Client: The target is an R3H domain-containing protein from Katanobacteria, with this sequence: MPKLSRHNNMDLKTIQELQGKVEEILQLMGVSYITPEVSFGDSEAVSVELTVSEDSEEGAGIIIGNHGETLLALEYIVALILNSGSEGEWRRVEVDIDGYRKRREQELSELAHRMAQKALESHQEIHLKPMSPADRRIVHTNLSKITGITTESDGQGRSRHIVIKPE

The starting minibinder is: MSEEEKAKALKKFKDFIEALAFLNIAVYKSKYGDDKPPTESQKESMKKLLEGEYLSHKNKMKKKVKDEEFFEELYKFYEDQVDRINRA

Structure prediction before any mutation:
Amino acid sequence: MPKLSRHNNMDLKTIQELQGKVEEILQLMGVSYITPEVSFGDSEAVSVELTVSEDSEEGAGIIIGNHGETLLALEYIVALILNSGSEGEWRRVEVDIDGYRKRREQELSELAHRMAQKALESHQEIHLKPMSPADRRIVHTNLSKITGITTESDGQGRSRHIVIKPE
Amino acid sequence: MSEEEKAKALKKFKDFIEALAFLNIAVYKSKYGDDKPPTESQKESMKKLLEGEYLSHKNKMKKKVKDEEFFEELYKFYEDQVDRINRA
């Protein structure tokens, strides 16, 4: 592992080695019709863009999974590979396929704004449907930008959800 | 290696192998549906990936760690994930 940090000390060889490892993992998992392209991303993150072969009848859904959970697991695995043996700060990895993460984030942002407006107009609490920790983080971030409401989490485990309260 | 460094390394491995087992099972379920158990051949393919990563990680750590208890815990956790696939 290189001793590179979040200051973009990552060299091209490290990027190519990561891409090769991700390709190997995808092949062994039986999704070789999905190919990764690893590059430098924004804000010192490493970006992995997954592309589905044009000839495949299989879509992106297999690697996305339920609410993106499979894609997030792959992202975590890639991050572990990249940061293996490193004693520097954790280098972030962002994995996306067919723009799924950007669309999901936009969807959750729109949901957050709609439900916040609903809470403000009705003067009542709004309980969002249970969602993954990753999705709750996105919604909470968007809600934190909206004046006139407060938020909290309620429920336990798989029932855990966000509650939007008008001030 | 210090006890703190060994614990950190062990946690990294546990996180990795657990995520890999999850990913294998999730991809299978996306391809074939939740109600159809994997065949023994499909389970062997999933386990082959885990085994490769376990052996690679173990061999890398043998150059740095001499603590037998570390490797026993490494193997036990890997074996737990293999069992998870067998029960899929």
């Amino acid at each position: 592992m290189p001793k590179l940090s979040r200051h973009n000390n990552m060299d091209l060889k490290t990027i190519q080695e990561l891409q090769g490892k991700v390709e190997e993992i995808l092949q062994l998992m039986g999704v070789s019709y999905i190919t990764p392209e690893v590059s430098f991303g924004d804000s010192e993150a490493v970006s992995v863009e997954l592309t589905v072969s044009e000839d495949s009848e299989e879509g992106a859904g297999i690697i996305i999974g339920n609410h993106g959970e499979t894609l997030l697991a792959l992202e975590y695995i890639v991050a572990l590979i990249l940061n293996s043996g490193s004693e520097g700060e954790w280098r972030r990895v962002e994995v996306d396929i067919d723009g799924y993460r950007k669309r999901r984030e936009q969807e959750l942002s729109e949901l957050a704004h709609r439900m916040a407006q609903k809470a403000l107009e009705s003067h009542q609490e709004i309980h969002l449907k249970p969602m993954s920790p990753a999705d709750r983080r996105i919604v909470h971030t968007n809600l934190s930008k909206i004046t006139g409401i407060t938020t909290e989490s309620d429920g336990q485990g798989r029932s855990r959800h966000i509650v939007i309260k008008p001030e | 290696m210090s006890e703190e460094e060994k614990a950190k390394a062990l946690k990294k491995f546990k996180d990795f192998i657990e995520a890999l087992a999850f990913l294998n099972i999730a991809v299978y379920k996306s391809k074939y549906g939740d109600d159809k158990p994997p065949t023994e051949s499909q389970k062997e393919s999933m386990k082959k990936l885990l085994e490769g990563e376990y052996l690679s990680h173990k061999n890398k750590m043998k150059k740095k760690v001499k603590d037998e208890e570390f490797f026993e815990e490494l193997y036990k956790f890997y074996e737990d994930q293999v069992d998870r696939i067998n029960r899929a």

Consultant: All the structures and binding outcomes we discuss are computed, and none is measured.

Client: What happens with tyrosine in place of the binder's Glu53?

Consultant: Predicted binding is weaker. Glu53, on the binder's second helix, forms a salt bridge with the target's Lys21. Uncharged tyrosine cannot replace that pairing, which may be the cause, though the variant has no reliable pose to inspect.

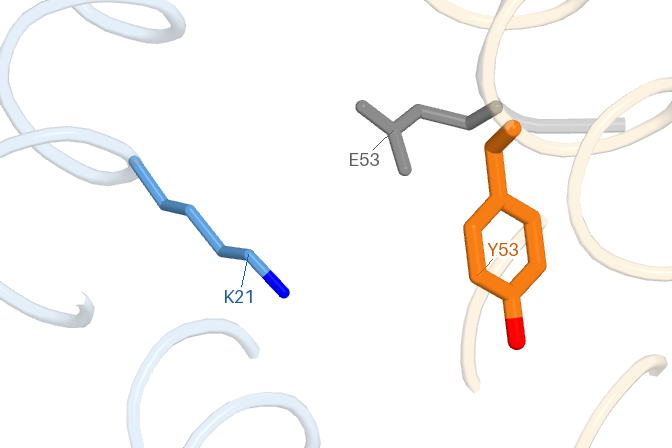
Tyrosine in place of Glu53 near the target's Lys21, with the old side chain gray, the new one orange and target residues blue. Only one of the repeated predictions is pictured each time, with dashes for its possible hydrogen bonds; the text counts only contacts that most of the models share.

Client: And proline in place of Leu49, on the same helix?

Consultant: This also weakens predicted binding. Leu49 rests against the target's Leu28 and Met29, and proline probably disrupts both that packing and the helix. Where the variant sits is uncertain.

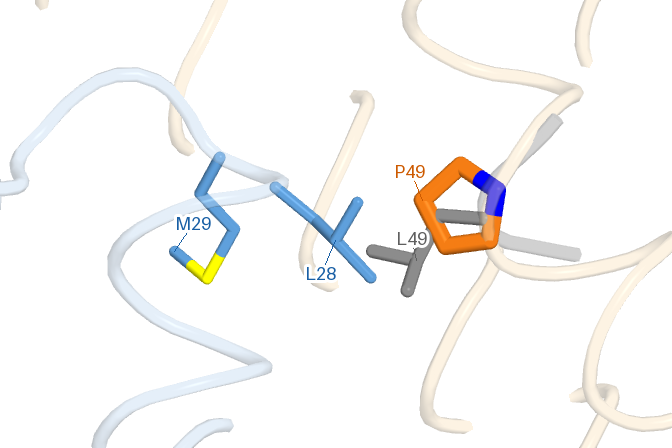
Proline in place of Leu49, with the target's Leu28 and Met29.

Client: What about asparagine in place of Ser30, on the first helix?

Consultant: Predicted binding is much stronger, and this becomes the working design. Serine touches the target's Ile62 and hydrogen-bonds to its backbone. Asparagine does the same, and its longer amide side chain also bonds to the target's Thr70, a likely source of the gain. Nearby, the binder's Lys31 trades a bond to the target's Gly30 backbone for a salt bridge with Glu58, while the binder's Leu23 leaves Thr70.

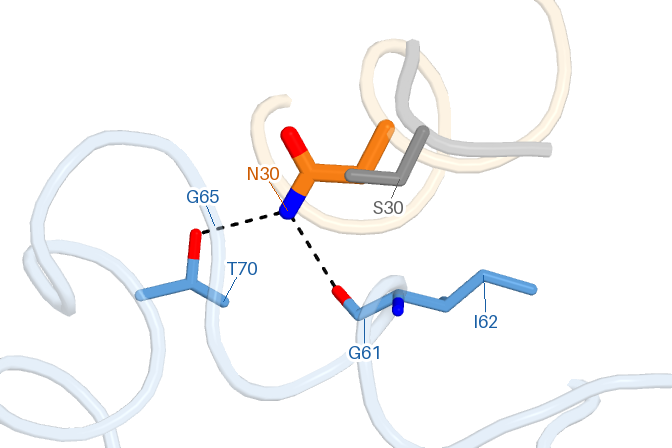
Asparagine in place of Ser30, with the target's Gly61, Ile62, Gly65 and Thr70.

Client: How does lysine in place of Asp15 fare?

Consultant: It gives weaker predicted binding. In the working design, this first-helix residue only grazes the target's Tyr76 and Leu80, and so does lysine. The charge reversal may matter, but the contacts don't explain the loss.

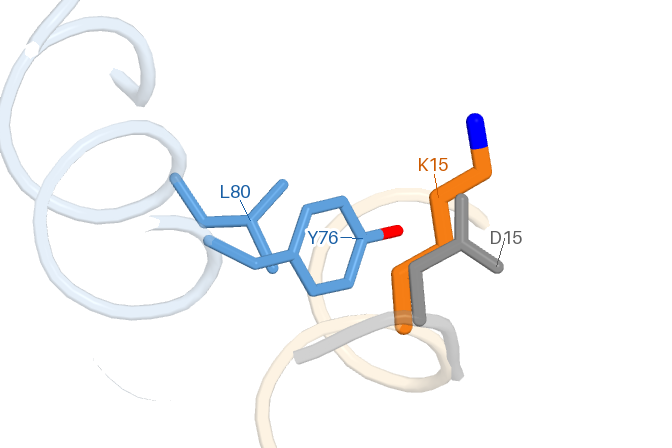
Lysine in place of Asp15, with the target's Tyr76 and Leu80.

Client: Suppose we put histidine in place of Asn30?

Consultant: Predicted binding becomes much weaker. No dependable pose emerges, but the bulkier ring plausibly cannot reproduce asparagine's hydrogen bonds to the target's Ile62 backbone and Thr70.

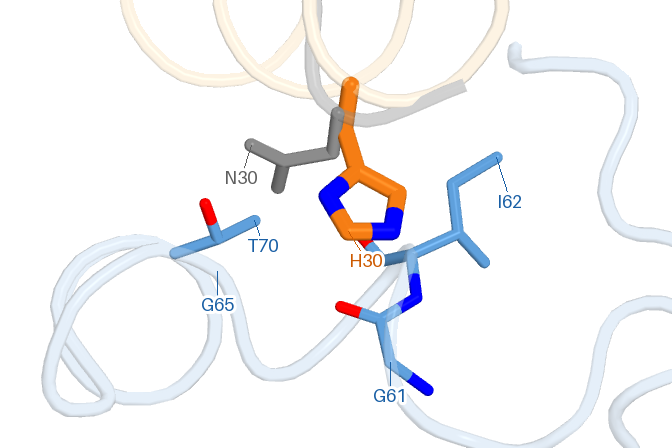
Histidine in place of Asn30, with the target's Gly61, Ile62, Gly65 and Thr70.

Client: And alanine in place of Val27?

Consultant: That variant is predicted to bind much more weakly. Val27, on the first helix, lies against the target's Met29. Trimming it to a methyl group may leave a gap in the hydrophobic packing, although the resulting arrangement is unclear.

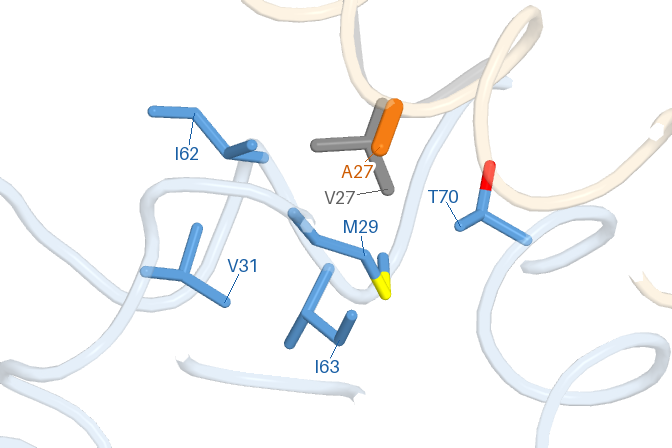
Alanine in place of Val27, with the target's Met29, Val31, Ile62, Ile63 and Thr70.

Client: What does phenylalanine in place of Leu49 do?

Consultant: It makes predicted binding much weaker. Leucine now touches the target's Leu28, while phenylalanine reaches Ile25 as well, and the binder's Lys31 regains its bond to the target's Gly30. Those added contacts don't account for the drop; perhaps the ring is too bulky to sit comfortably.

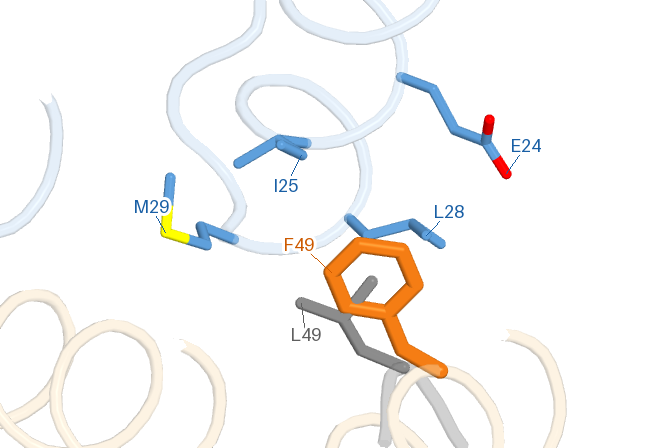
Phenylalanine in place of Leu49, with the target's Glu24, Ile25, Leu28 and Met29.

Client: How about arginine in place of Lys31?

Consultant: Predicted binding is stronger, so the mutation joins Asn30 in the working design. Arginine keeps lysine's salt bridge with the target's Glu58 and its contact with Ile62, and adds a hydrogen bond to the Gly30 backbone. Its broad guanidinium group seems able to serve both polar partners at once. The gain comes even though the binder's Phe16 and Leu20 lose contact with the target's Ile77.

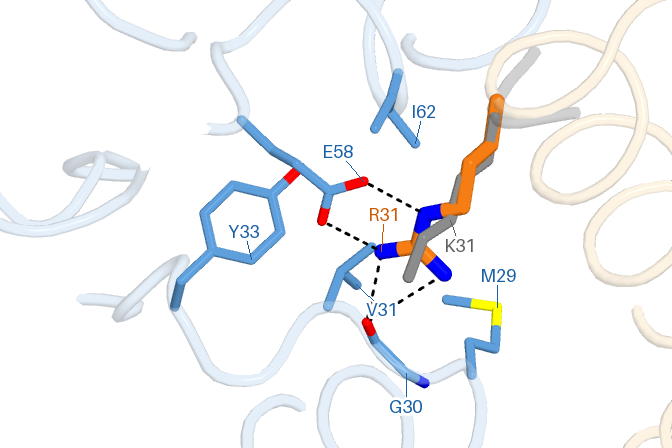
Arginine in place of Lys31, with the target's Met29, Gly30, Val31, Tyr33, Glu58 and Ile62.

Client: And glutamate in place of that Arg31?

Consultant: Much weaker binding is predicted. The variant cannot be placed with confidence, but glutamate would probably repel the target's Glu58, and it cannot donate a hydrogen bond to the Gly30 backbone.

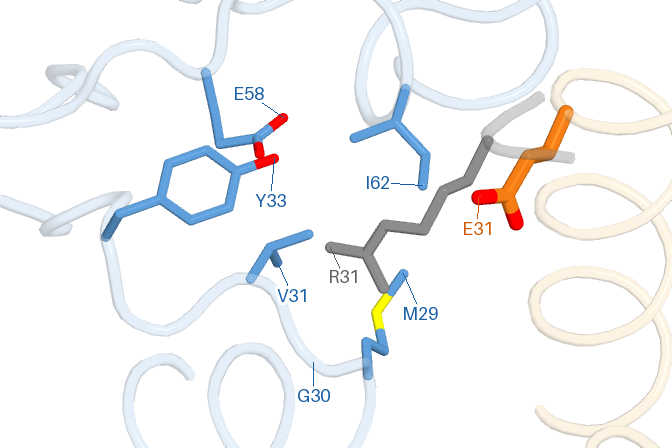
Glutamate in place of Arg31, with the target's Met29, Gly30, Val31, Tyr33, Glu58 and Ile62.

Client: What comes of threonine in place of Asn30?

Consultant: Predicted binding is far weaker. Threonine still touches the target's Ile62 but loses the hydrogen bonds to its backbone and to Thr70. Serine manages the backbone bond, so threonine's branching may misalign its hydroxyl. Renewed contacts from the binder's Phe16 and Leu20 to Ile77, and from Leu23 to Thr70, do not compensate.

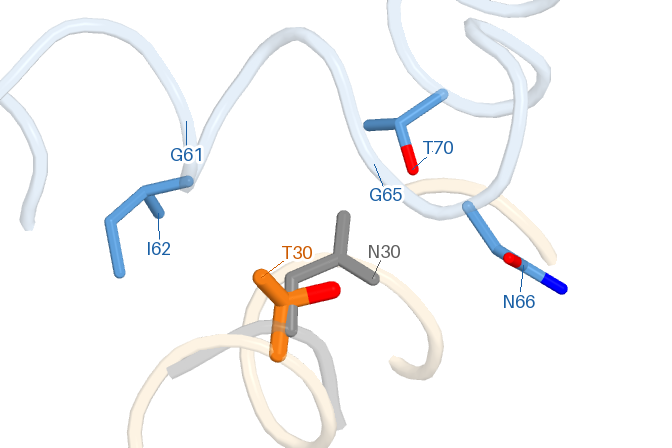
Threonine in place of Asn30, with the target's Gly61, Ile62, Gly65, Asn66 and Thr70.

Client: What about asparagine in place of Arg31?

Consultant: The prediction is for much weaker binding, with no trustworthy pose. Asparagine is short and neutral, so it cannot form the salt bridge with the target's Glu58 and may not reach Gly30. Merely being polar seems insufficient here.

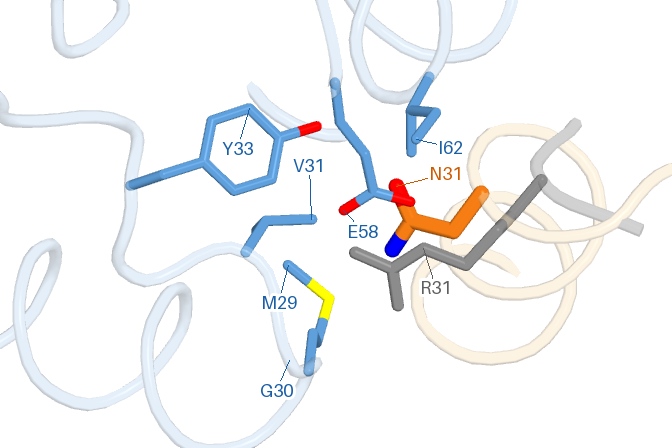
Asparagine in place of Arg31, overlaid on the earlier design's pose, with the target's Met29, Gly30, Val31, Tyr33, Glu58 and Ile62.

Client: And histidine in place of Val27?

Consultant: Predicted binding turns much weaker, and the placement is unresolved. Histidine is larger and more polar than the valine that meets the target's Met29. Together with the alanine result, this suggests the site needs a close hydrophobic fit.

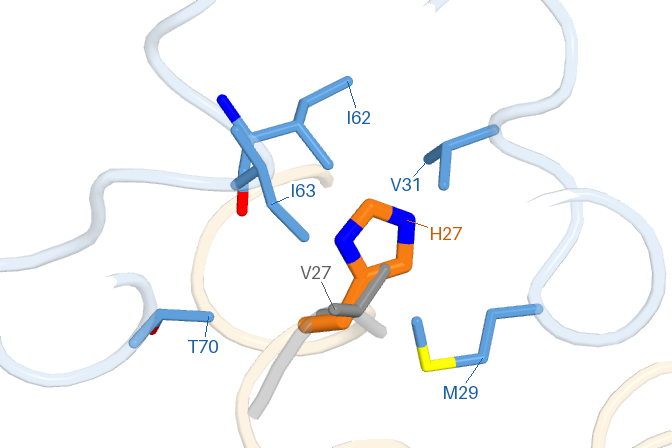
Histidine in place of Val27, overlaid on the earlier design's pose, with the target's Met29, Val31, Ile62, Ile63 and Thr70.

Client: How does serine in place of Asn24 do?

Consultant: It leaves predicted binding much weaker. Asn24, on the first helix, only brushes the target's Met29, and the variant settles into no convincing pose. So light a contact doesn't explain so large a loss.

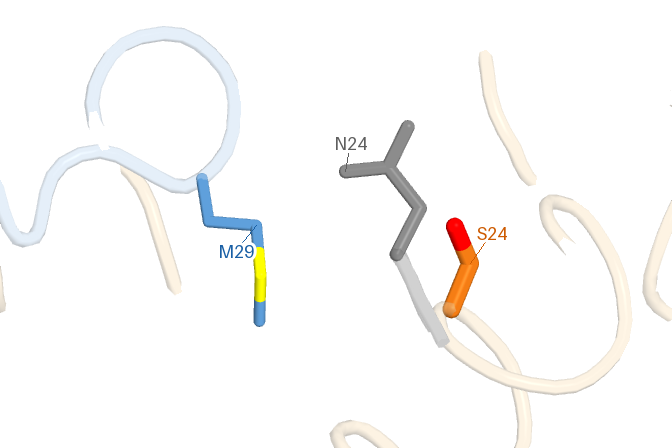
Serine in place of Asn24, with the target's Met29.

Client: And glutamate in place of Asp15?

Consultant: Predicted binding is essentially unchanged, and Asp15 stays. Both acids make only glancing contact with the target's Tyr76 and Leu80. Given the lysine result, charge may matter more than length here.

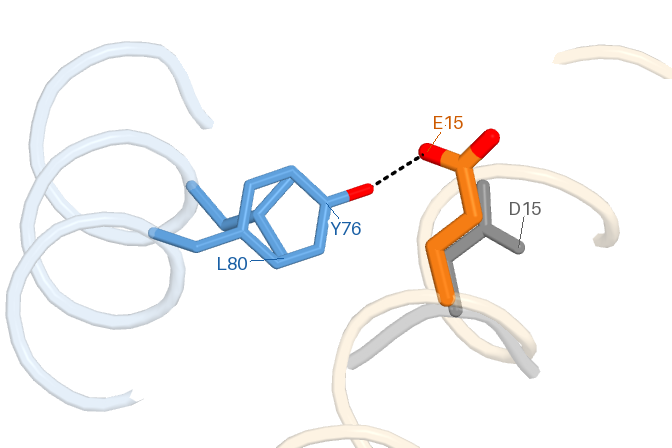
Glutamate in place of Asp15, with the target's Tyr76 and Leu80.

Client: What happens with leucine in place of Glu53?

Consultant: Predicted binding is much weaker. Leucine gives up the salt bridge with the target's Lys21 for hydrophobic contact with Ile25 and Ile81. The binder's Asp15, Leu20 and Phe22 also gain contact with the target's Tyr76, Ile77 and Glu69, respectively. As with tyrosine, losing the acid may be the problem, and extra packing does not offset it.

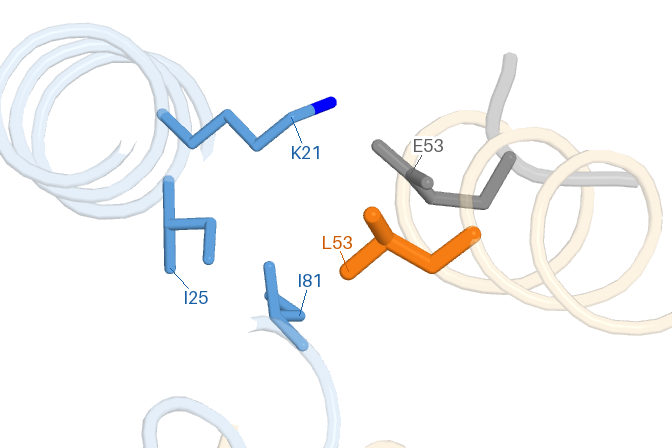
Leucine in place of Glu53, with the target's Lys21, Ile25 and Ile81.

Client: What about tryptophan in place of Lys12?

Consultant: This strengthens predicted binding and is carried into the working design. Lys12, early in the first helix, merely skims the target's Gly85 and Ser86. Tryptophan lays its ring against Leu80 and Ser84 and hydrogen-bonds to the Leu80 backbone, while the binder's Phe16 regains the target's Ile77. A large ring bearing a hydrogen-bond donor seems well suited to this helix end on the target.

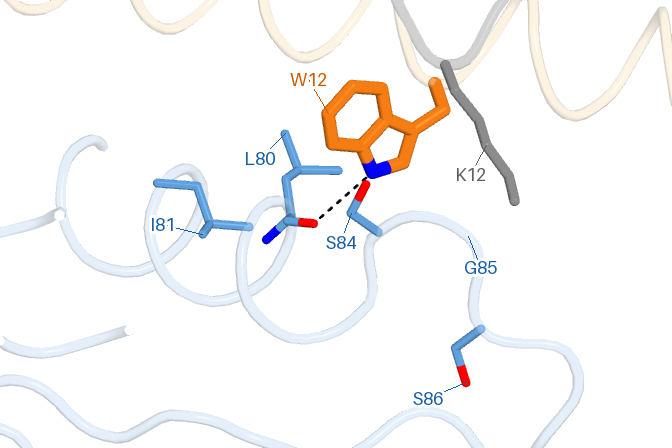
Tryptophan in place of Lys12, with the target's Leu80, Ile81, Ser84, Gly85 and Ser86.

Client: And valine in place of Leu49?

Consultant: Predicted binding stays about level, so Leu49 remains. Valine keeps the contact with the target's Leu28. The binder's Phe16 slips from the target's Ile77 and Leu80, and the salt bridge between Glu53 and the target's Lys21 disappears, which cautions against explaining the Glu53 results by that bridge alone.

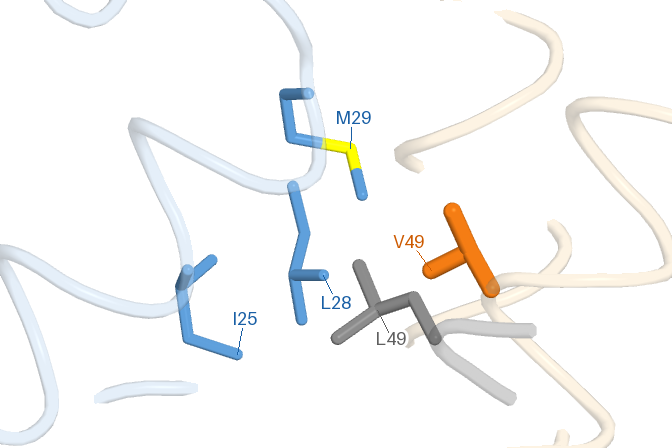
Valine in place of Leu49, with the target's Ile25, Leu28 and Met29.

Client: Which design is best overall?

Consultant: The one carrying Trp12, Asn30 and Arg31. Its modelled interface is confident, and its predicted binding is much stronger than the starting design's. Its sequence is: MSEEEKAKALKWFKDFIEALAFLNIAVYKNRYGDDKPPTESQKESMKKLLEGEYLSHKNKMKKKVKDEEFFEELYKFYEDQVDRINRA

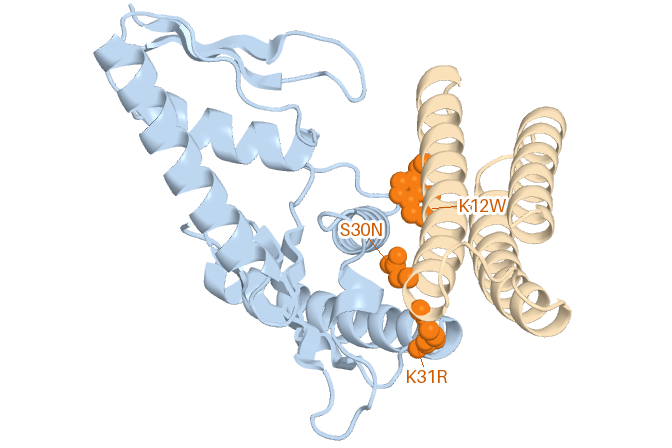
The whole final complex, with the target pale blue, the binder pale orange and the side chains that differ from the start as orange spheres.

Client: So what does this target want from a binder?

Consultant: The predictions favor a helix with a hydrophobic middle and specific anchors at both ends. The binder's Phe16, Ala19, Leu20, Phe22 and Leu23, none of them varied here, cover the target's Met29, Ala73, Leu74, Tyr76, Ile77, Leu80 and Ile81. At one end, tryptophan at binder position 12 pairs packing with a bond to the target's Leu80 backbone. At the other, asparagine at 30 links the target's Ile62 backbone and Thr70, and arginine at 31 engages Glu58 and the Gly30 backbone.

Around these, the predictions favor valine at binder position 27 and asparagine at 24, both near the target's Met29, and an acid at 15, where the final aspartate hydrogen-bonds to the target's Tyr76. The second helix does best with leucine or valine at 49, against the target's Leu28, and glutamate at 53, facing Lys21.

They disfavor lysine at 15, serine at 24, alanine or histidine at 27, histidine or threonine at 30, loss of the long positive side chain at 31, proline or phenylalanine at 49, and leucine or tyrosine at 53. Extra hydrophobic contact gained at the cost of these fits and polar pairings tends to weaken predicted binding.